# Designing a nanobody against the acetylase RimI

The target was ribosomal protein S18 acetylase RimI from Burkholderiaceae, possibly a single domain of it.

Target sequence: MSTARALSLRPATPADADLIASIHSTSWQATYRGLLPDAFLDGEVTRERAAYWQVRLNAPGAERRNVVIAEIAGKPIGFACVERQPDSQWGVLLDNLHALPGHQGIGVGKLLMRAVVDWARAQGESQIYLYVLEGNTPAIGFYERQGWQFVGAEPDHMGGVDITALRYVLRLESAAGTGGR

Starting nanobody, numbered sequentially along the chain: QVQLVESVGGLVQPGDSLRLSCAASGPASLIFTTAWFRQVPGKEREFVSHIDTLGYTYYADSVEGRFTISRDSAKRTVYLQMNTLAPEDTAAYYCAASASYWPRRFILSDFFSWGQGTLVTVSS

Modelled complex:
Amino acid sequence: MSTARALSLRPATPADADLIASIHSTSWQATYRGLLPDAFLDGEVTRERAAYWQVRLNAPGAERRNVVIAEIAGKPIGFACVERQPDSQWGVLLDNLHALPGHQGIGVGKLLMRAVVDWARAQGESQIYLYVLEGNTPAIGFYERQGWQFVGAEPDHMGGVDITALRYVLRLESAAGTGGR
Amino acid sequence: QVQLVESVGGLVQPGDSLRLSCAASGPASLIFTTAWFRQVPGKEREFVSHIDTLGYTYYADSVEGRFTISRDSAKRTVYLQMNTLAPEDTAAYYCAASASYWPRRFILSDFFSWGQGTLVTVSS
């Protein structure tokens, strides 16, 4: 057994924007290979995600979102972003859930998902939704194993190409008054 | 703070053309994509078109071929040229700014700044 390495979560602050952007772009470069153009993944994605997270973490309405960073031995290896969407019929948006390549299979995704679900329940929400790129088979498999259900698709445009975003929902059991499983 | 101001819309006849503009003020370097949305009262906002700072454009199927989005970086202004207008194009038109090159058109929170909206009426 190597030295004990505990997975832990911490909340993100605006100072974490570049860190989160680095994890996000690295995850996209690995995950979207073959789904998005190489010129985009190898060229602009890093700068674009850096700008995006600078804006996102400094945007008004911070109380409507929760951004958490997963760490192992103090080293950031993943993150998730979840946000209330008051005008959506689908509930709370799981906006992002990513782990660095080489850190899958150690429970990072499940830890992040539990934090997302717990936060959504604390907001009084009964459902979470997400969009996943058609063709991202590993992510789709992970969500389906976690009990998410496909409910529809939306055409869109990303990285210079047409894509299909698949909408999945997870219904949350009521915490109020039920007490059980 | 990025602020967006749409030009005055108008009342036009079917088949007419109209050009809308969206002028940005403040730190415009935060804007990677500018989009147009529209909303009929009682309905959800609907994506119309967007253009990014690299010049790539994307159109909703309902307007492709009739509407053209363009950008003047020197004036910090995005235009929507609307040709062959029909009564179903009647709506409040909003411009919006995103810090992403690929804002999801169905997630309004991907846009961090919105104009006040401008009414376009195409008589029936």

All structures were computed rather than measured, so every effect on binding is a prediction.

## Arginine in place of Leu30, valine in place of Pro103

Arginine in place of the binder's Leu30 and valine in place of Pro103 left predicted affinity essentially unchanged. Arginine rested on the target's Val55 as leucine had, and valine, like proline, only grazed the target's Asp156. These similar contacts may explain the tolerance. The starting nanobody remained the working design.

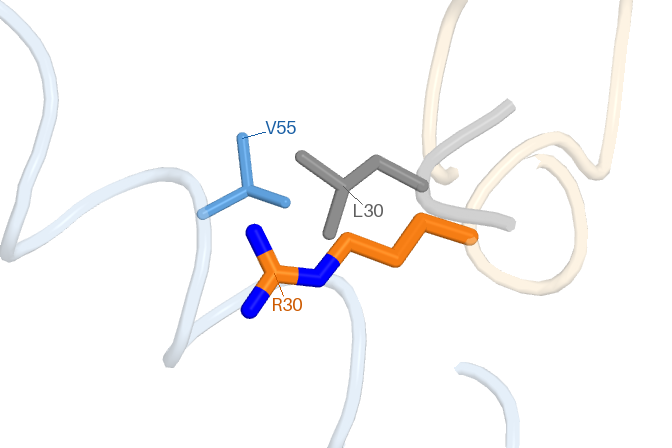
Arginine in place of Leu30 beside Val55, with the old side chain gray, the new one orange and the target blue. Dashes in these pictures mark polar contacts in a single prediction; some don't hold up in repeat predictions, and the text doesn't count them.

## Methionine in place of Ala99, glutamine in place of Trp102

Predicted affinity decreased with methionine in place of the binder's Ala99 and glutamine in place of Trp102. Methionine added the target's Tyr52 to alanine's contact with Val55. Tryptophan had lain against the target's Trp28, Phe40, Met158 and Gly159; glutamine lost Trp28 but hydrogen-bonded to the Gly159 backbone. A small polar group may cover this greasy patch poorly, though either replacement could be responsible. Neither was kept.

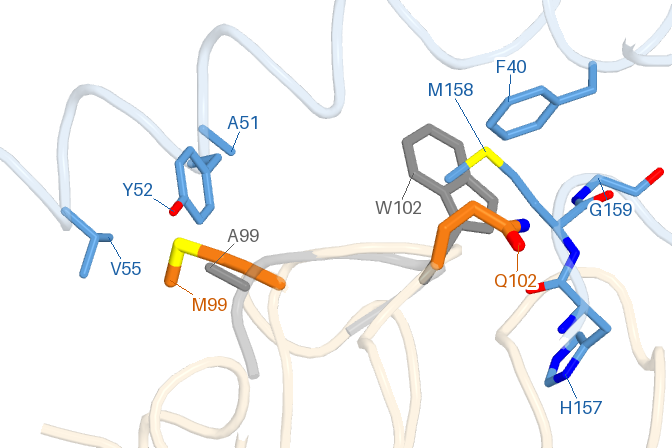
Methionine in place of Ala99 and glutamine in place of Trp102, with target residues including Phe40, Tyr52, Val55 and Gly159.

## Histidine in place of Tyr58, serine in place of Pro103

With histidine in place of the binder's Tyr58 and serine in place of Pro103, predicted affinity increased. Histidine kept tyrosine's contact with the target's His157 but not Asp156, which serine only brushed. Elsewhere, the binder's Phe32 reached the target's Arg47, and the binder's Tyr56 met the target's Gly159 and Gly160. The benefit may therefore have been indirect, and cannot be assigned to either replacement. Both entered the working design.

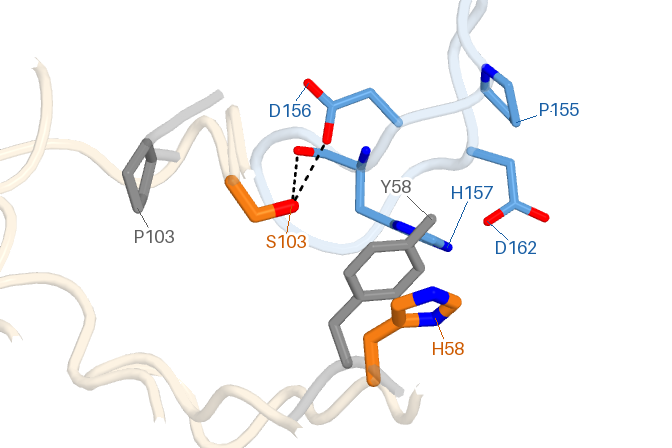
Histidine in place of Tyr58 and serine in place of Pro103, near the target's Pro155, Asp156, His157 and Asp162.

## Phenylalanine in place of His58, leucine in place of Ala99

Phenylalanine in place of the binder's His58, with leucine in place of Ala99, made little difference to predicted affinity. Phenylalanine spread from the target's His157 onto Pro155 and Asp156, while leucine kept the target's Tyr52 and Val55 but lost Ala51. Gains and losses may have balanced, and the pair was dropped.

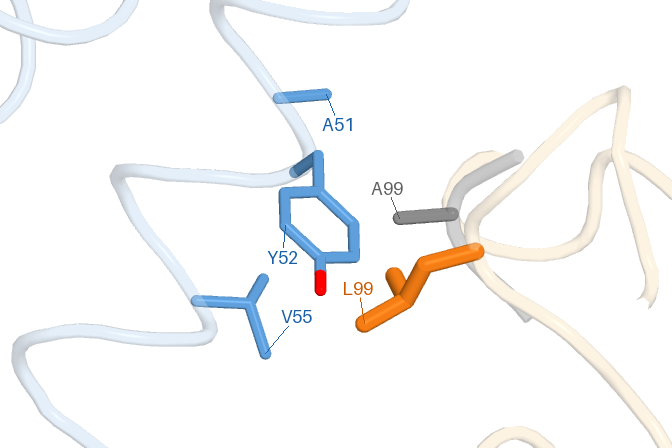
Leucine in place of Ala99 beside the target's Ala51, Tyr52 and Val55.

## Alanine in place of Tyr56, aspartate in place of Ser100

Alanine in place of the binder's Tyr56 and aspartate in place of Ser100 decreased predicted affinity sharply. Alanine gave up the ring's packing on the target's Gly159 and Gly160. Serine had hydrogen-bonded to the target's Glu48 and Arg49; aspartate formed a salt bridge with Arg49 and touched Tyr52, but brought negative charge close to Glu48. Repulsion, lost packing or both may have mattered. The working design stood.

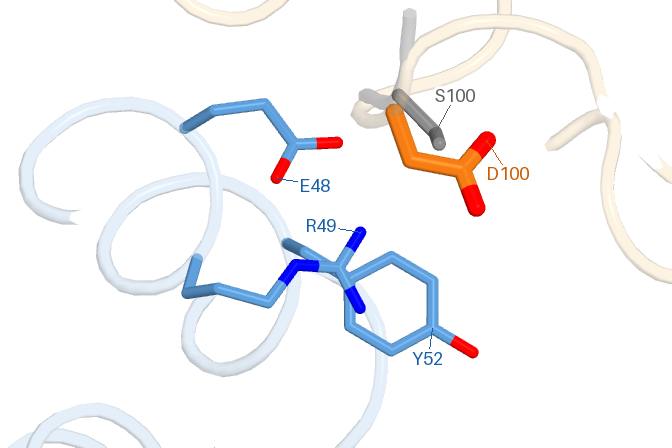
Aspartate in place of Ser100 among the target's Glu48, Arg49 and Tyr52.

## Tyrosine in place of Ile107, valine in place of Phe112

Predicted affinity decreased when the binder carried tyrosine in place of Ile107 and valine in place of Phe112. Isoleucine had nestled against the target's Leu93 and Tyr131, whereas tyrosine only skimmed Gln85 and Tyr129, and the binder shifted. Valine preserved the contact with the target's Val55. That points tentatively to a poor fit of the larger ring at 107. Both were discarded.

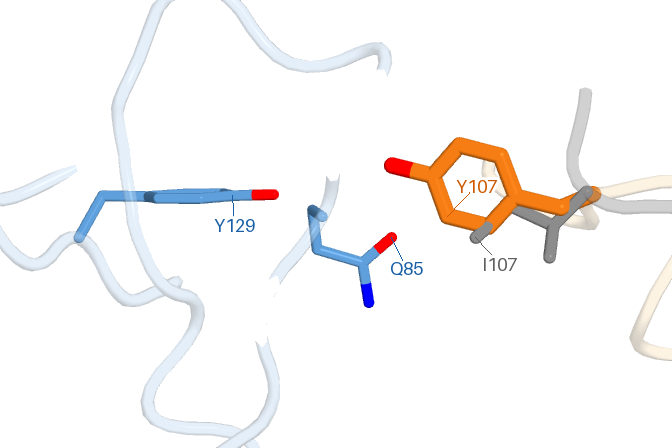
Tyrosine in place of Ile107 near the target's Gln85 and Tyr129, with the old binder laid onto the new pose.

## Tyrosine in place of Ser100

On its own, tyrosine in place of the binder's Ser100 caused a large decrease in predicted affinity. The ring met the target's Tyr52, but the hydrogen bonds to Glu48 and Arg49 disappeared and the binder moved. A rigid, uncharged ring may suit this charged stretch of helix poorly. Serine stayed.

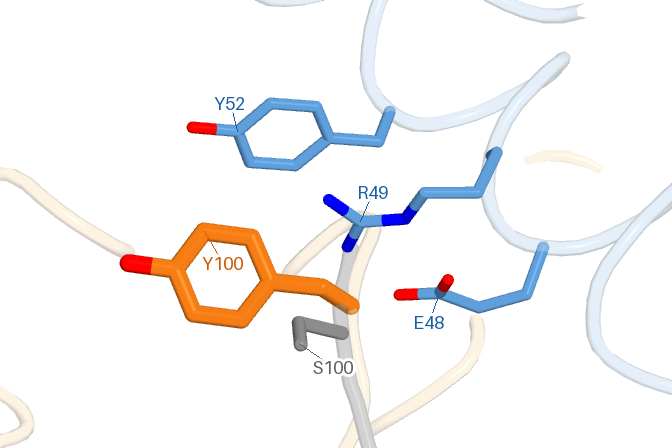
Tyrosine in place of Ser100, with the target's Glu48, Arg49 and Tyr52.

## Phenylalanine in place of Leu54, arginine in place of Ser103

Phenylalanine in place of the binder's Leu54 and arginine in place of Ser103 together decreased predicted affinity. Both added contacts where there had been little: phenylalanine with the target's Phe40, and arginine through a salt bridge to Asp156. However, the binder's Tyr56, His58 and Phe106 each lost a contact, so the added bulk may have unsettled its surroundings. Neither was retained.

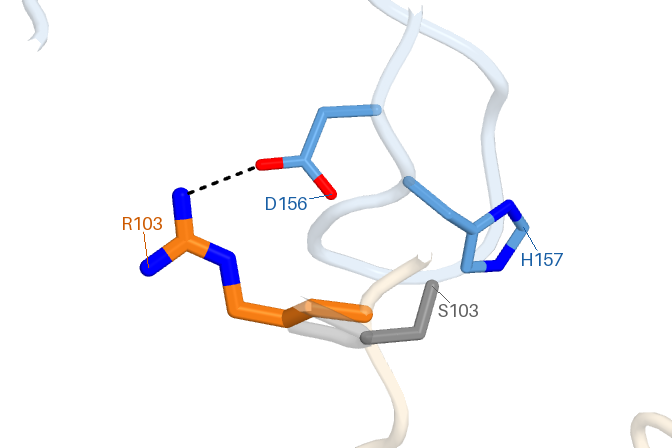
Arginine in place of Ser103 near the target's Asp156 and His157.

## Proline in place of Ser109

A decrease in predicted affinity followed with proline in place of the binder's Ser109. Serine had hydrogen-bonded to the target's Gln85, while proline made no lasting contact. Proline lacks a hydroxyl and restricts the backbone, and either could explain the cost. The working design kept serine.

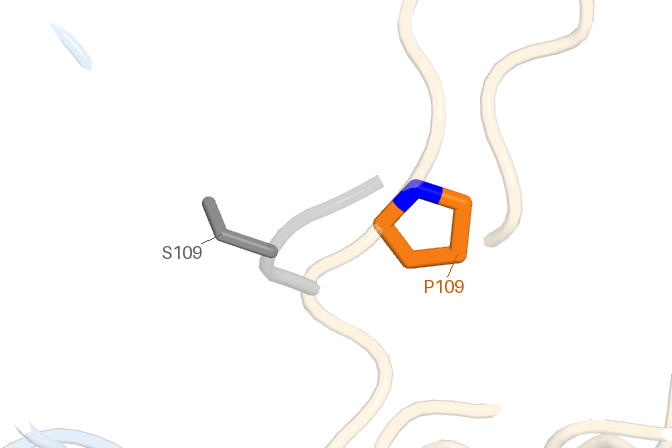
Proline in place of Ser109, with the old binder laid onto the new pose and no target residue close enough to draw.

## Arginine in place of Ser100

Arginine in place of the binder's Ser100 increased predicted affinity. It gave up serine's hydrogen bonds, lay against the target's Tyr52 and approached the like-charged Arg49. The binder shifted, and its Ser29 gained a backbone hydrogen bond to the target's Arg47. Tyrosine had also traded those hydrogen bonds for Tyr52, so the local contacts do not explain the gain; arginine's flexibility may have allowed a better overall fit. It joined the working design.

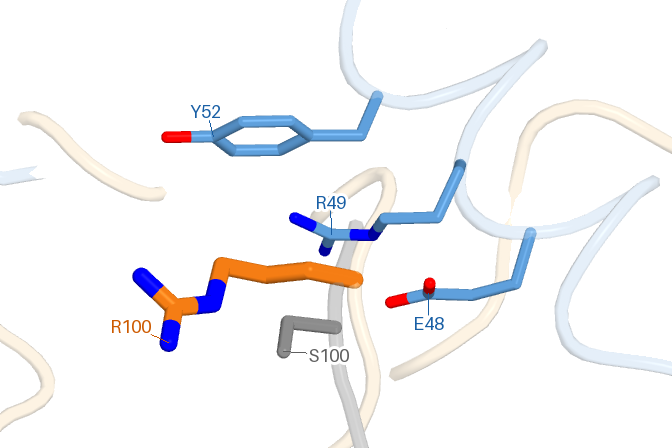
Arginine in place of Ser100 beside the target's Glu48, Arg49 and Tyr52.

## Glycine in place of Ser29

Predicted affinity held roughly steady with glycine in place of the binder's Ser29. The backbone hydrogen bond to the target's Arg47 faded to a light touch, while the binder's Arg105 gained a salt bridge to the target's Glu154. That hydrogen bond thus seemed dispensable, but glycine was not adopted.

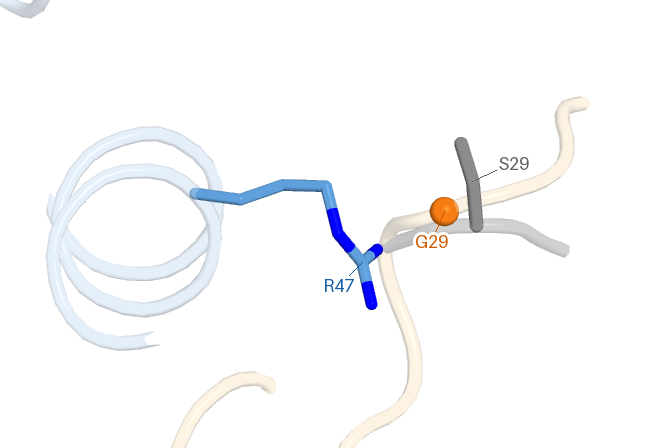
Glycine in place of Ser29 near the target's Arg47.

## Valine in place of Ser29

With valine in place of the binder's Ser29, predicted affinity decreased steeply. Valine lost touch with the target, the pose changed, and the binder's Leu30 and Phe32 lost contacts along the helix carrying the target's Arg47. Since glycine had shed the same hydrogen bond harmlessly, valine's branched bulk was the likelier cause. Serine remained.

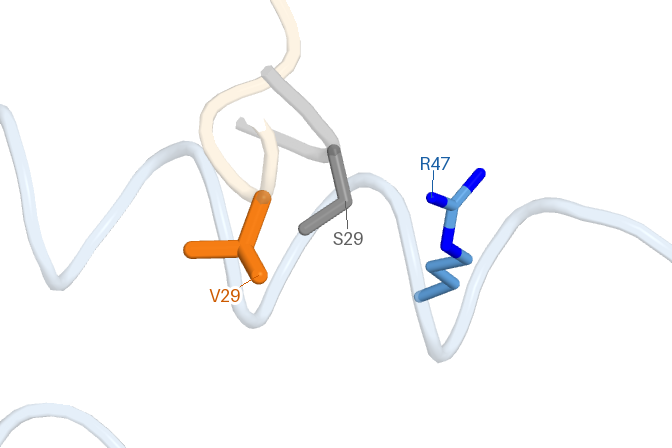
Valine in place of Ser29, shown with the target's Arg47.

## Asparagine in place of Ala99, tyrosine in place of Arg105

Asparagine in place of the binder's Ala99 and tyrosine in place of Arg105 greatly decreased predicted affinity. Alanine had sat against the target's Ala51 and Val55, while arginine had leaned on Tyr131 and formed a salt bridge with Asp156. The new complex could not be modelled reliably, so a polar group on a nonpolar patch and a missing charge are only possible explanations. Neither replacement was kept.

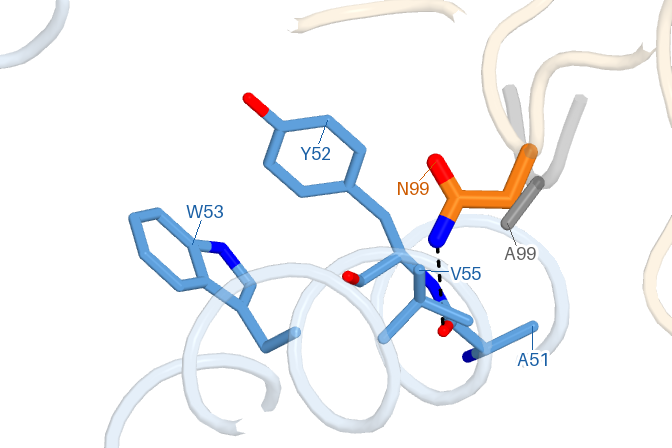
Asparagine in place of Ala99, with the target's Ala51, Tyr52, Trp53 and Val55.

## Histidine in place of Tyr56

Histidine in place of the binder's Tyr56 had no clear effect on predicted affinity. Contact moved from the target's His157 to Gly160, suggesting that either ring could serve here. The working design retained tyrosine.

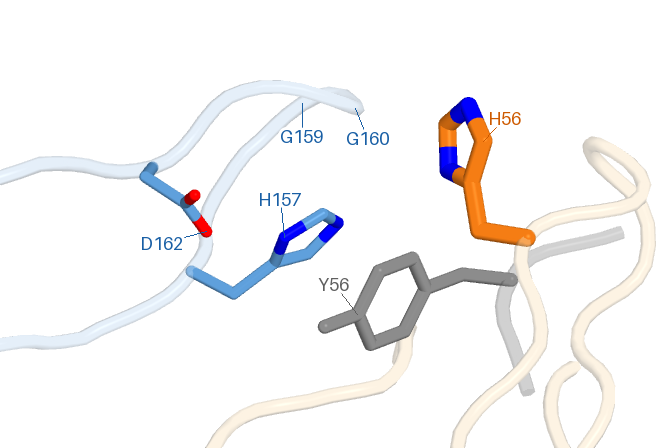
Histidine in place of Tyr56 near the target's His157, Gly159, Gly160 and Asp162.

## Alanine in place of Ser29, lysine in place of Arg105

Predicted affinity decreased markedly with alanine in place of the binder's Ser29 and lysine in place of Arg105. Alanine lost the hydrogen bond to the target's Arg47. Lysine, although still positive, lost the target's Tyr131 and Asp156 and merely brushed Glu154. The binder shifted, pulling its Phe32 off the helix. Arginine's flat, branched tip may matter, but valine at 29 had caused a similar shift alone, so alanine could also be responsible. Both were dropped.

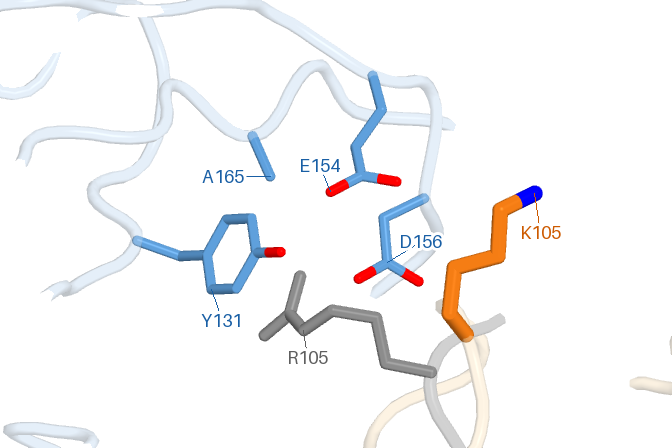
Lysine in place of Arg105, with the target's Tyr131, Glu154, Asp156 and Ala165.

## The resulting design

The best design overall carried histidine in place of Tyr58, arginine in place of Ser100 and serine in place of Pro103. Its predicted affinity exceeded that of the starting nanobody, and its interface was modelled with confidence.

Final sequence: QVQLVESVGGLVQPGDSLRLSCAASGPASLIFTTAWFRQVPGKEREFVSHIDTLGYTHYADSVEGRFTISRDSAKRTVYLQMNTLAPEDTAAYYCAASARYWSRRFILSDFFSWGQGTLVTVSS

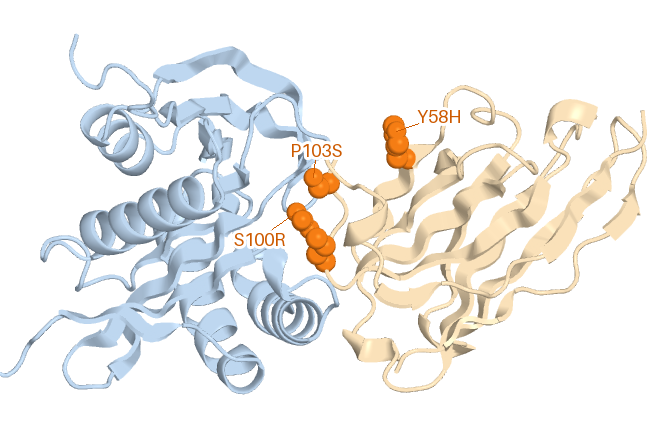
The whole final complex, with the target pale blue, the binder pale orange and the changed side chains as orange spheres.

## What this target wants from a binder

The predictions favor a binder that spans two surfaces. Along the target's helix from Arg47 to Val55, they favor mostly nonpolar packing from the binder's Leu30, Phe32, Ala99, Tyr101 and Phe112, with arginine at 100 and serine or glycine at 29.

Around the target's acidic Asp156 and Asp162, they favor hydrogen bonds and positive charge from the binder's Ser103, Arg104 and Arg105. Rings at binder positions 56 and 102 cover the target's His157.

In the binder, the predictions argue against valine at 29, tyrosine at 100 and proline at 109, each tested alone. Evidence from paired replacements also cautions against aspartate at 100, tyrosine at 107, and giving up Trp102 or Arg105.